# Mutating a nanobody against a HicB family protein

The target was a HicB family protein from Desulfovibrionaceae, possibly a single domain of it.

Target sequence: MKYMALLNKEKHGFGVSFPDFPDCTTFGADEEEAVDMAHEALAMFVELQLESGMDLPEPMSKQDVLDLPGTGDKKIFGVEVSDDGTDFEAVELTLHRYLLERIEQYADKYGVAPADFLAVAAREAMRKDVFKE

Starting nanobody, numbered sequentially along the chain: QVQLVESGGGLVQAGGSLRLSCAASGYISSNYRMGWFRQAPGKEREGVAAMSGIGNMYLYADSVKGRFTISRDKGKNTVYLQMDSLKPEDTATYYCAAWPRKSRRGLERHWGQGTQVTVSS

The two are predicted to dock like this:
Amino acid sequence: MKYMALLNKEKHGFGVSFPDFPDCTTFGADEEEAVDMAHEALAMFVELQLESGMDLPEPMSKQDVLDLPGTGDKKIFGVEVSDDGTDFEAVELTLHRYLLERIEQYADKYGVAPADFLAVAAREAMRKDVFKE
Amino acid sequence: QVQLVESGGGLVQAGGSLRLSCAASGYISSNYRMGWFRQAPGKEREGVAAMSGIGNMYLYADSVKGRFTISRDKGKNTVYLQMDSLKPEDTATYYCAAWPRKSRRGLERHWGQGTQVTVSS
């Protein structure tokens, strides 16, 4: 399925919103990150909605979104999302028990899932190219 | 083992309010989602509201949007459903549910026993 997203330039990056999912919003430091975050945020919302026994909204067309008030200064792009769970892949990791405990404690301290923390950490490590000599 | 106990149901006049509570006992990680379902006689159980385990995502069925609010007390593992502007069609048995994010073994929801909500006209 494909839902339209709105990209809005802000002081510190780019905000993303979804007209079909008013509560689904995200943010990126640049346009590429914002598009990435849009895919992840929509996939998480769709997963939760289907798991909660709720139907997905019928996607608005691009023209429907253009006709909404306040969209004229925003970039519109399509976001593909799966309704069969294939956007996420479960993996098994073997970590030292003390490291896993610290990951879980840190994630819980800030109210995030361990997988979400690991995703943020992986993005930061790749952005910094931590294995570069 | 996760166990869920609902409370707060009852009889209320149309336009009234009720607040349902769901106390979870046992281990619930931040990976668990929690939510409310309802079932009227002769109908299938339907989702009403849900939230992520950390409380950063909230969803509502279209039929209750703007009238119902899901929330949680993270310290007590308690989830609430504030129901305002109640209508006779909201009459149902309301079930609390908790479930981990899906795994290779699929989706496994834990259910409470249900609490009856009856809205008279």

All structures and binding effects here were computed rather than measured and, however plausible, remain predictions.

## Round 1: Ser52Glu and Gly55Tyr

Ser52Glu and Gly55Tyr, both in the binder's CDR2, were expected to help, and gave the new working design. Gly55 had made no lasting contact, whereas Tyr55 lay against Glu40 and Met44 on a target helix and hydrogen-bonded to Glu40. The binder's Ser52 had only grazed target Leu48, while the longer Glu52 reached both Met44 and Leu48. Filling space along the helix probably explained the gain, though either mutation could have supplied it.

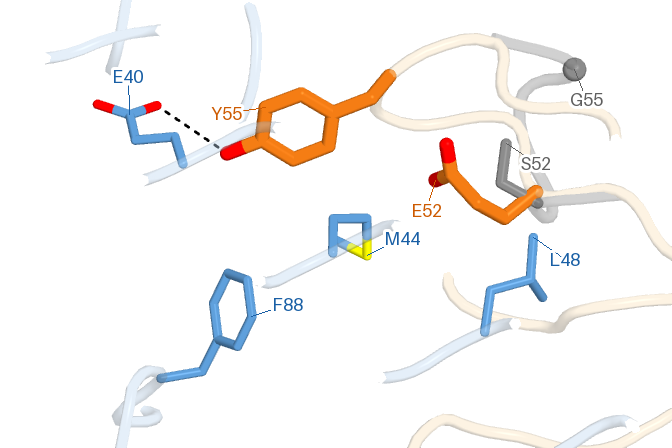
Gly55Tyr and Ser52Glu near target Glu40, Met44 and Leu48, with the old binder laid onto the new pose, old side chains gray, new ones orange and target residues blue. Here and below, any dashes link polar atoms that lie close in one sampled model; the description keeps to bonds found in a majority of the models.

## Round 2: Glu52His and Lys102Ile

Combining Glu52His with Lys102Ile in CDR3 was expected to hurt. His52 lost target Met44 and scarcely reached Leu48, and the binder's Tyr55 came away from Glu40. Ile102 kept the backbone hydrogen bond to target Glu51 and added packing there, apparently too little to compensate. The working design stayed.

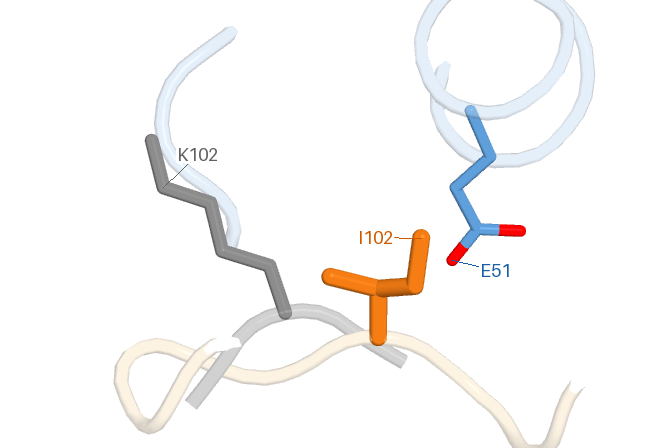
Lys102Ile beside target Glu51.

## Round 3: Arg33Leu, Met57Ile and Trp99His

Arg33Leu, Met57Ile and Trp99His were expected to hurt badly and were dropped. No reliable complex emerged. In the working design, Arg33 of CDR1 formed salt bridges with target Glu47 and Glu51, which leucine could not do. Met57 of CDR2 covered target Ala41, Met44 and Phe45, and Trp99 of CDR3 rested on Glu51 and hydrogen-bonded to it. Any of these changes could have been responsible.

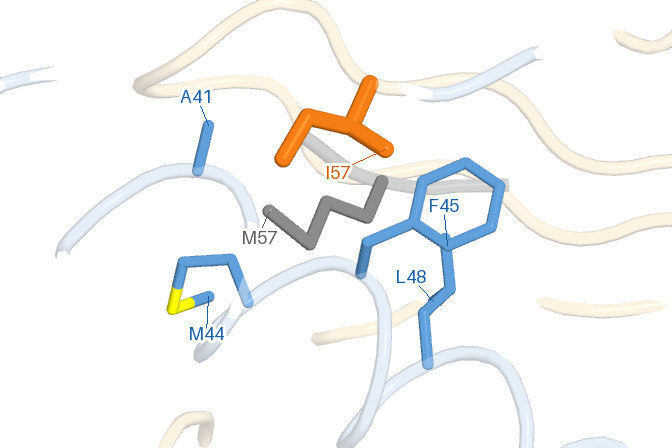
Met57Ile among target Ala41, Met44, Phe45 and Leu48.

## Round 4: Ala50Lys and Trp99Arg

Ala50Lys with Trp99Arg was also expected to hurt severely, and the pair was discarded. The binder could not be placed with confidence. Its small Ala50, in CDR2, had sat against target Leu48, where a long, charged lysine might have fitted poorly. Arginine at 99 offered a charge complementary to target Glu51, but gave up the tryptophan ring that had rested there.

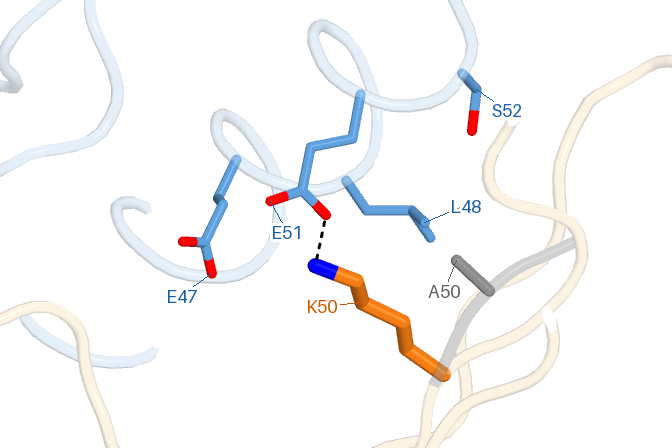
Ala50Lys near target Glu47, Leu48, Glu51 and Ser52.

## Round 5: Arg33Asp and Ile54Pro

The mutations Arg33Asp and Ile54Pro were expected to hurt greatly, so neither was kept. The binding mode became uncertain. Aspartate put a negative charge where arginine had paired with target Glu47 and Glu51, inviting repulsion. Proline replaced an isoleucine that had touched target Asp116, and may also have distorted CDR2.

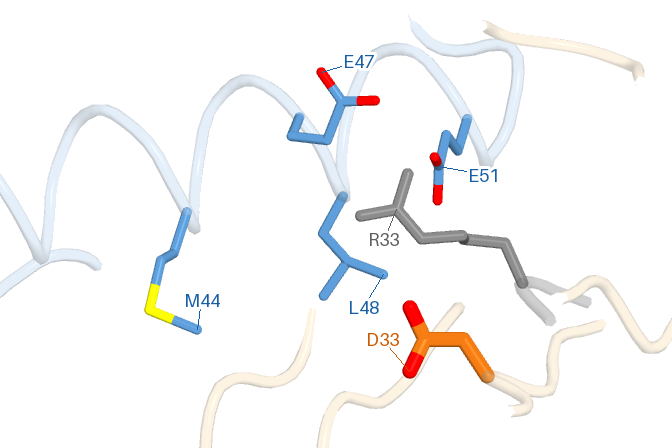
Arg33Asp near target Met44, Glu47, Leu48 and Glu51.

## Round 6: Glu52Leu, Met57Ile and Lys102Leu

Glu52Leu, Met57Ile and Lys102Leu together were expected to hurt and were set aside. Leu52 left target Met44 and only brushed Leu48, Ile57 traded target Ala41 for Leu48, and Leu102 added packing against Glu51. The binder's Tyr55 moved its hydrogen bond from target Glu40 to Asp116. As in round 2, replacing Glu52 coincided with losing the Glu40 bond, suggesting that it helped position the tyrosine.

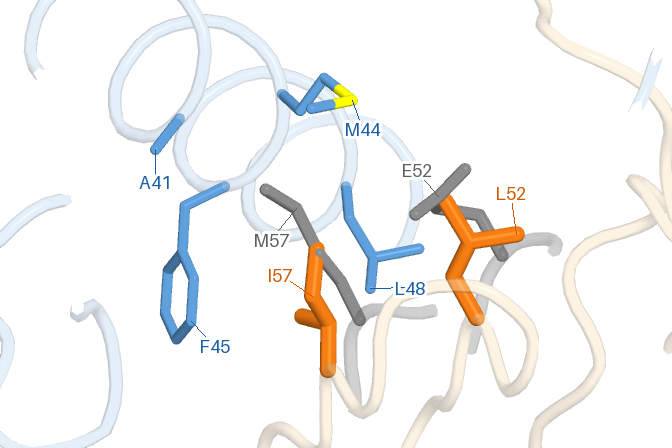
Met57Ile and Glu52Leu near target Ala41, Met44, Phe45 and Leu48.

## Round 7: Glu52Phe and Tyr55Trp

The aromatic pair Glu52Phe and Tyr55Trp was expected to hurt, leaving the working design unchanged. Phe52 preserved the contacts with target Met44 and Leu48, and Trp55 spread farther along the helix to Met37 and Ala41. The hydrogen bond to target Glu40 disappeared, however, and the broader coverage seemingly did not replace it.

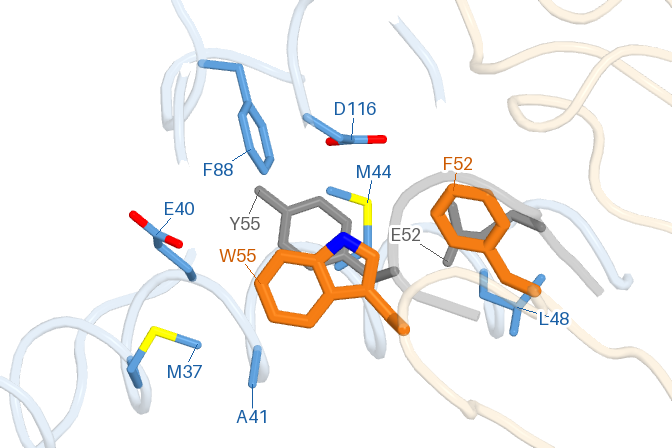
Tyr55Trp and Glu52Phe with target residues including Met37, Glu40, Ala41, Met44 and Leu48.

## Round 8: Arg33Glu and Leu107Met

Arg33Glu, paired with Leu107Met in CDR3, was expected to hurt and was not retained. Met107 touched target Glu51 just as leucine had, which pointed to the charge reversal as the likelier cause. Glu33 still met target Leu48, but lost the salt bridges and sat near the like-charged Glu47. The binder's Lys102 gained a salt bridge to Glu51, while Trp99 lost its hydrogen bond there and Arg101 its bridge to Glu47.

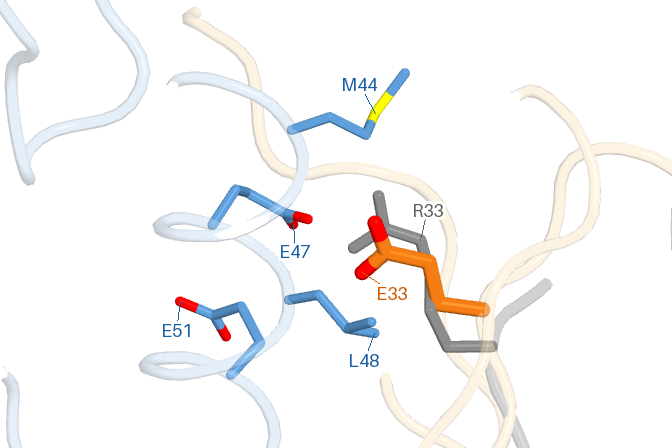
Arg33Glu beside target Met44, Glu47, Leu48 and Glu51.

## Round 9: Tyr55Lys and Arg109Leu

Tyr55Lys and Arg109Leu were expected to hurt a great deal and went no further. No dependable arrangement was found. Lysine might have paired with target Glu40, but lacked the ring that had covered Met44. Leucine could not reproduce the hydrogen bond from Arg109, in CDR3, to the backbone of target Glu51.

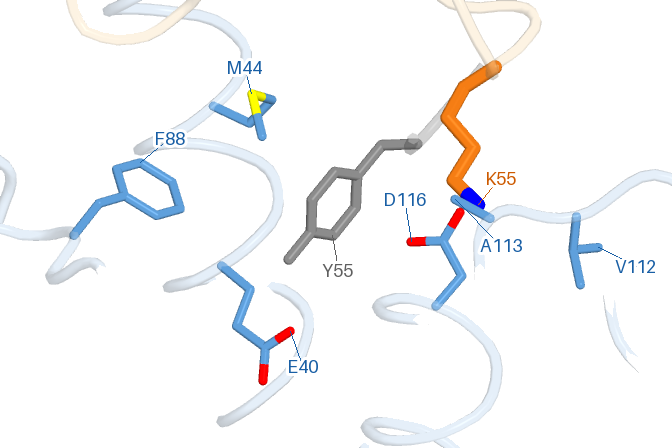
Tyr55Lys laid onto the earlier design's pose, near target Glu40, Met44, Phe88 and Asp116.

## Round 10: Tyr55Phe and Trp99Arg

Together, Tyr55Phe and Trp99Arg were expected to hurt substantially, and the working design stood. The binder shifted on the target. Phe55 covered the helix from Met37 to Met44 but had no hydroxyl for Glu40. Arg99 did form a salt bridge with target Glu51, yet the binder's Lys102 and Leu107 lost their contacts there, and Arg101 lost its bridge to Glu47. Charge pairing alone appeared an inadequate substitute for what was removed.

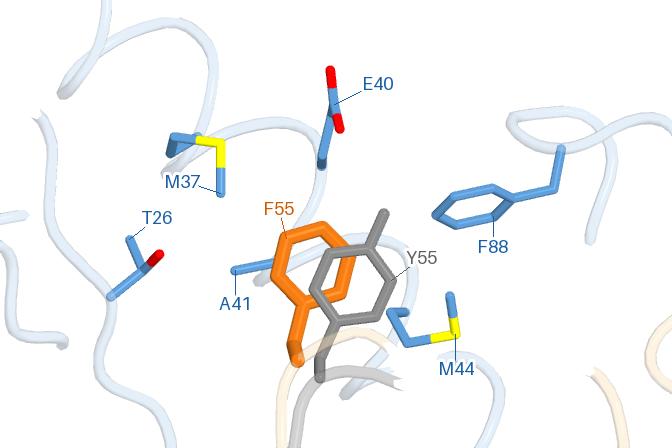
Tyr55Phe with target residues including Met37, Glu40, Ala41 and Met44.

## Round 11: Asn31Ser, Ile54Ser and Arg109Trp

Asn31Ser, Ile54Ser and Arg109Trp were expected to help, and all entered the working design. Where Ile54 had simply leaned on target Asp116, Ser54 hydrogen-bonded to it and to the backbone of Ala113. A small hydroxyl plausibly suited this polar site better than a hydrocarbon.

In CDR1, Ser31 grazed target Ala113 and Pro114, unlike the largely free asparagine, and Ser30 settled against Gly111 and Val112. Trp109 gave up the hydrogen bond to the target's Glu51 backbone, and Arg101 exchanged target Glu47 for Asp116 as its salt-bridge partner.

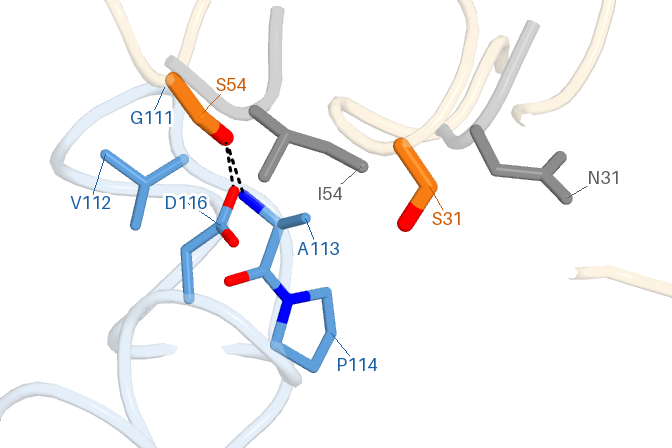
Ile54Ser and Asn31Ser beside target Gly111, Val112, Ala113, Pro114 and Asp116.

## Round 12: Tyr55Ser, Leu59Thr and Arg101Tyr

Tyr55Ser, Leu59Thr and Arg101Tyr were expected to hurt heavily and were rejected. The complex was no longer well defined. Serine was probably too short to cover the helix as Tyr55 had. Threonine offered less nonpolar surface than Leu59 of CDR2, which had contacted target Phe45, Leu48, Gln49 and Met54. Tyrosine at 101 removed the charge that had paired with target Asp116.

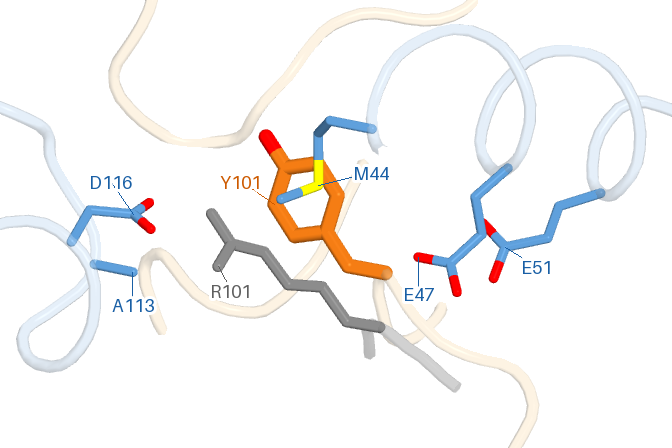
Arg101Tyr laid onto the earlier design's pose, near target Met44, Glu47, Glu51, Ala113 and Asp116.

## Round 13: Ser31Asp and Met57Lys

Introducing Ser31Asp and Met57Lys was expected to hurt sharply, and neither was carried forward. No convincing placement remained. Ser31 had made only glancing contacts, so Met57Lys was the more obvious suspect: it directed a charge at the nonpolar patch of target Ala41, Met44 and Phe45, where burial would be costly.

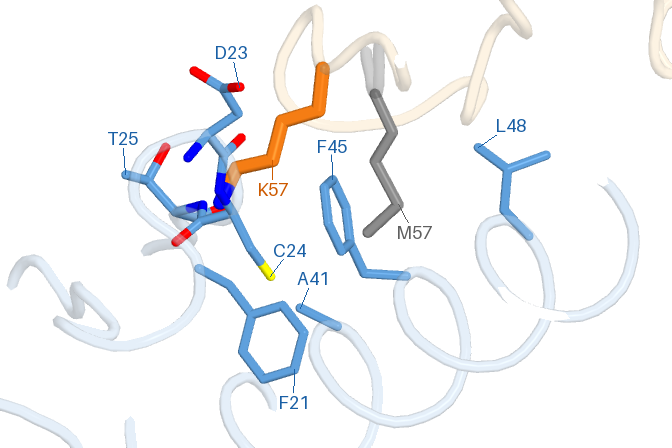
Met57Lys laid onto the earlier design's pose, with target residues including Asp23, Ala41, Phe45 and Leu48.

## Round 14: Ser29Asp and Met57Leu

Ser29Asp with Met57Leu was expected to help and became the working design. Leu57 kept methionine's contacts with target Ala41, Met44 and Phe45. In CDR1, Asp29 reached target Ala113, whereas serine had made no consistent contact. The neighboring Ser30 exchanged packing for hydrogen bonds to target Asp116 and the backbones of Gly111 and Ala113, and Glu52 no longer sat near the like-charged Asp116. This polar network may have explained the gain, although the mutations were not tested separately.

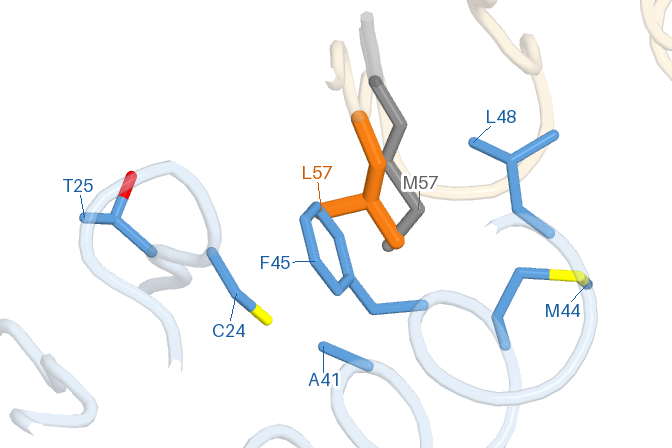
Met57Leu with target residues including Ala41, Met44, Phe45 and Leu48.

## Round 15: Tyr55Asn, Leu57Ala and Tyr58Glu

The CDR2 mutations Tyr55Asn, Leu57Ala and Tyr58Glu were expected to hurt severely and were dropped. The binder had no trustworthy position. Shrinking Tyr55 and Leu57 presumably uncovered much of the target helix from Met37 to Phe45. Tyr58 had only skimmed target Asp23 and Phe45, though glutamate could have been repelled by Asp23.

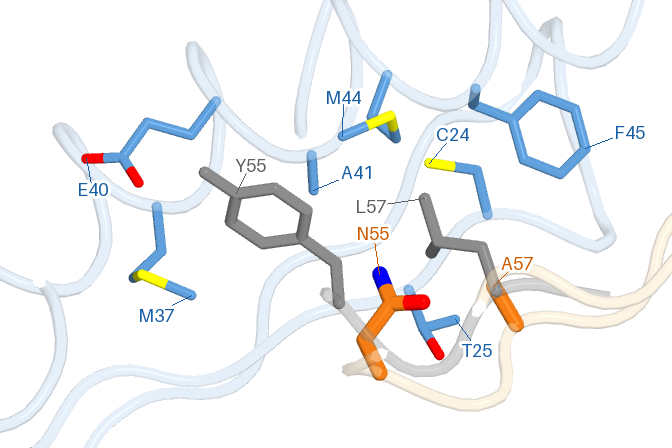
Tyr55Asn and Leu57Ala laid onto the earlier design's pose, near target Met37, Glu40, Ala41, Met44 and Phe45.

## Round 16: Ser30Ile, Tyr55Asp and Leu59Ser

Ser30Ile, Tyr55Asp and Leu59Ser were likewise expected to hurt badly, and none was kept. Again no clear complex formed. Isoleucine lacked the hydroxyl with which Ser30 had engaged target Ala113 and Asp116. Aspartate replaced the Tyr55 ring with a like charge near target Glu40, and serine withdrew Leu59's nonpolar bulk from target Phe45, Leu48 and Met54.

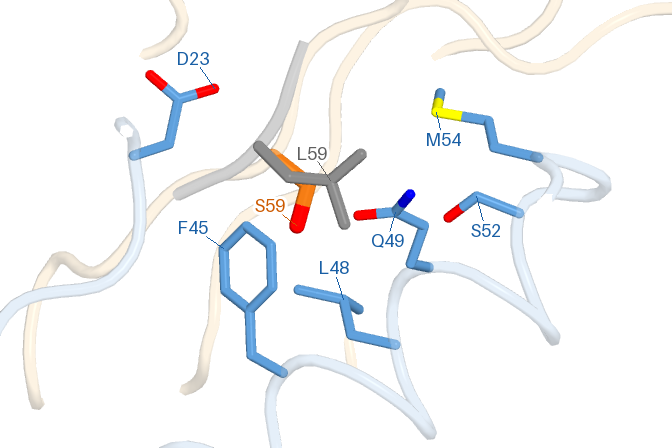
Leu59Ser laid onto the earlier design's pose, near target Phe45, Leu48, Gln49 and Met54.

## Round 17: Tyr58Lys and Trp109Arg

Tyr58Lys and the reversion Trp109Arg were expected to make little difference, so the working design was retained. Lys58 stayed as peripheral to target Asp23 and Phe45 as tyrosine had been. Arg109 restored the hydrogen bond to the target's Glu51 backbone without evident benefit, suggesting that this bond mattered little.

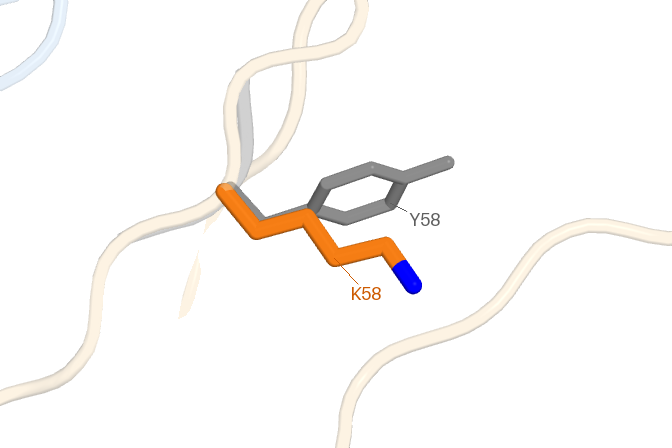
Tyr58Lys, with no target residue close enough to be drawn.

## The final design and what the target favored

The best design came from round 14 and was predicted to bind far better than the start, with a confidently modelled interface. It carried Ser29Asp, Asn31Ser, Ser52Glu, Ile54Ser, Gly55Tyr, Met57Leu and Arg109Trp.

Final sequence: QVQLVESGGGLVQAGGSLRLSCAASGYIDSSYRMGWFRQAPGKEREGVAAMEGSYNLYLYADSVKGRFTISRDKGKNTVYLQMDSLKPEDTATYYCAAWPRKSRRGLEWHWGQGTQVTVSS

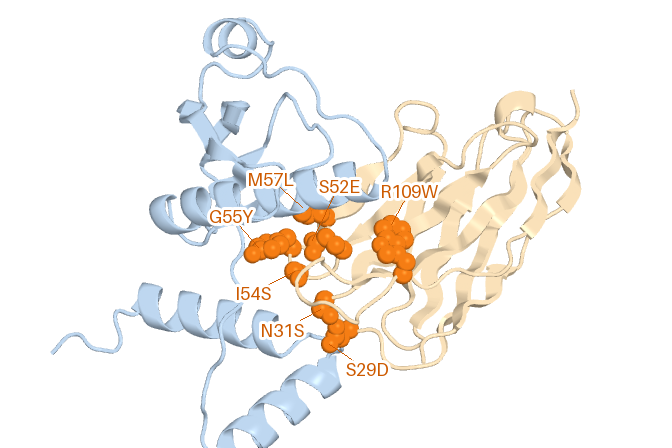
The whole final complex, with the target pale blue, the binder pale orange and side chains that differ from the start as orange spheres.

Because mutations came in groups, preferences at single positions remained inferences. The predictions favored nonpolar coverage of target Ala41, Met44, Phe45 and Leu48, supplied by the binder's small Ala50, leucine or methionine at 57, and Leu59. Glu52 lay against target Met44, and Tyr55 combined a ring for the helix with a hydroxyl for Glu40.

At target Glu47 and Glu51, they favored the binder's positive Arg33 and Arg101, with Trp99 providing both packing and a hydrogen bond. Around target Gly111 to Asp116, they favored small hydrogen-bonding side chains, the binder's Ser30 and Ser54, alongside Asp29. Binder positions 58 and 109 appeared more tolerant.

The predictions argued against acidic residues at binder position 33, lysine at 50 or 57, small residues at 57 or 59, and replacing Glu52, Tyr55 or Trp99.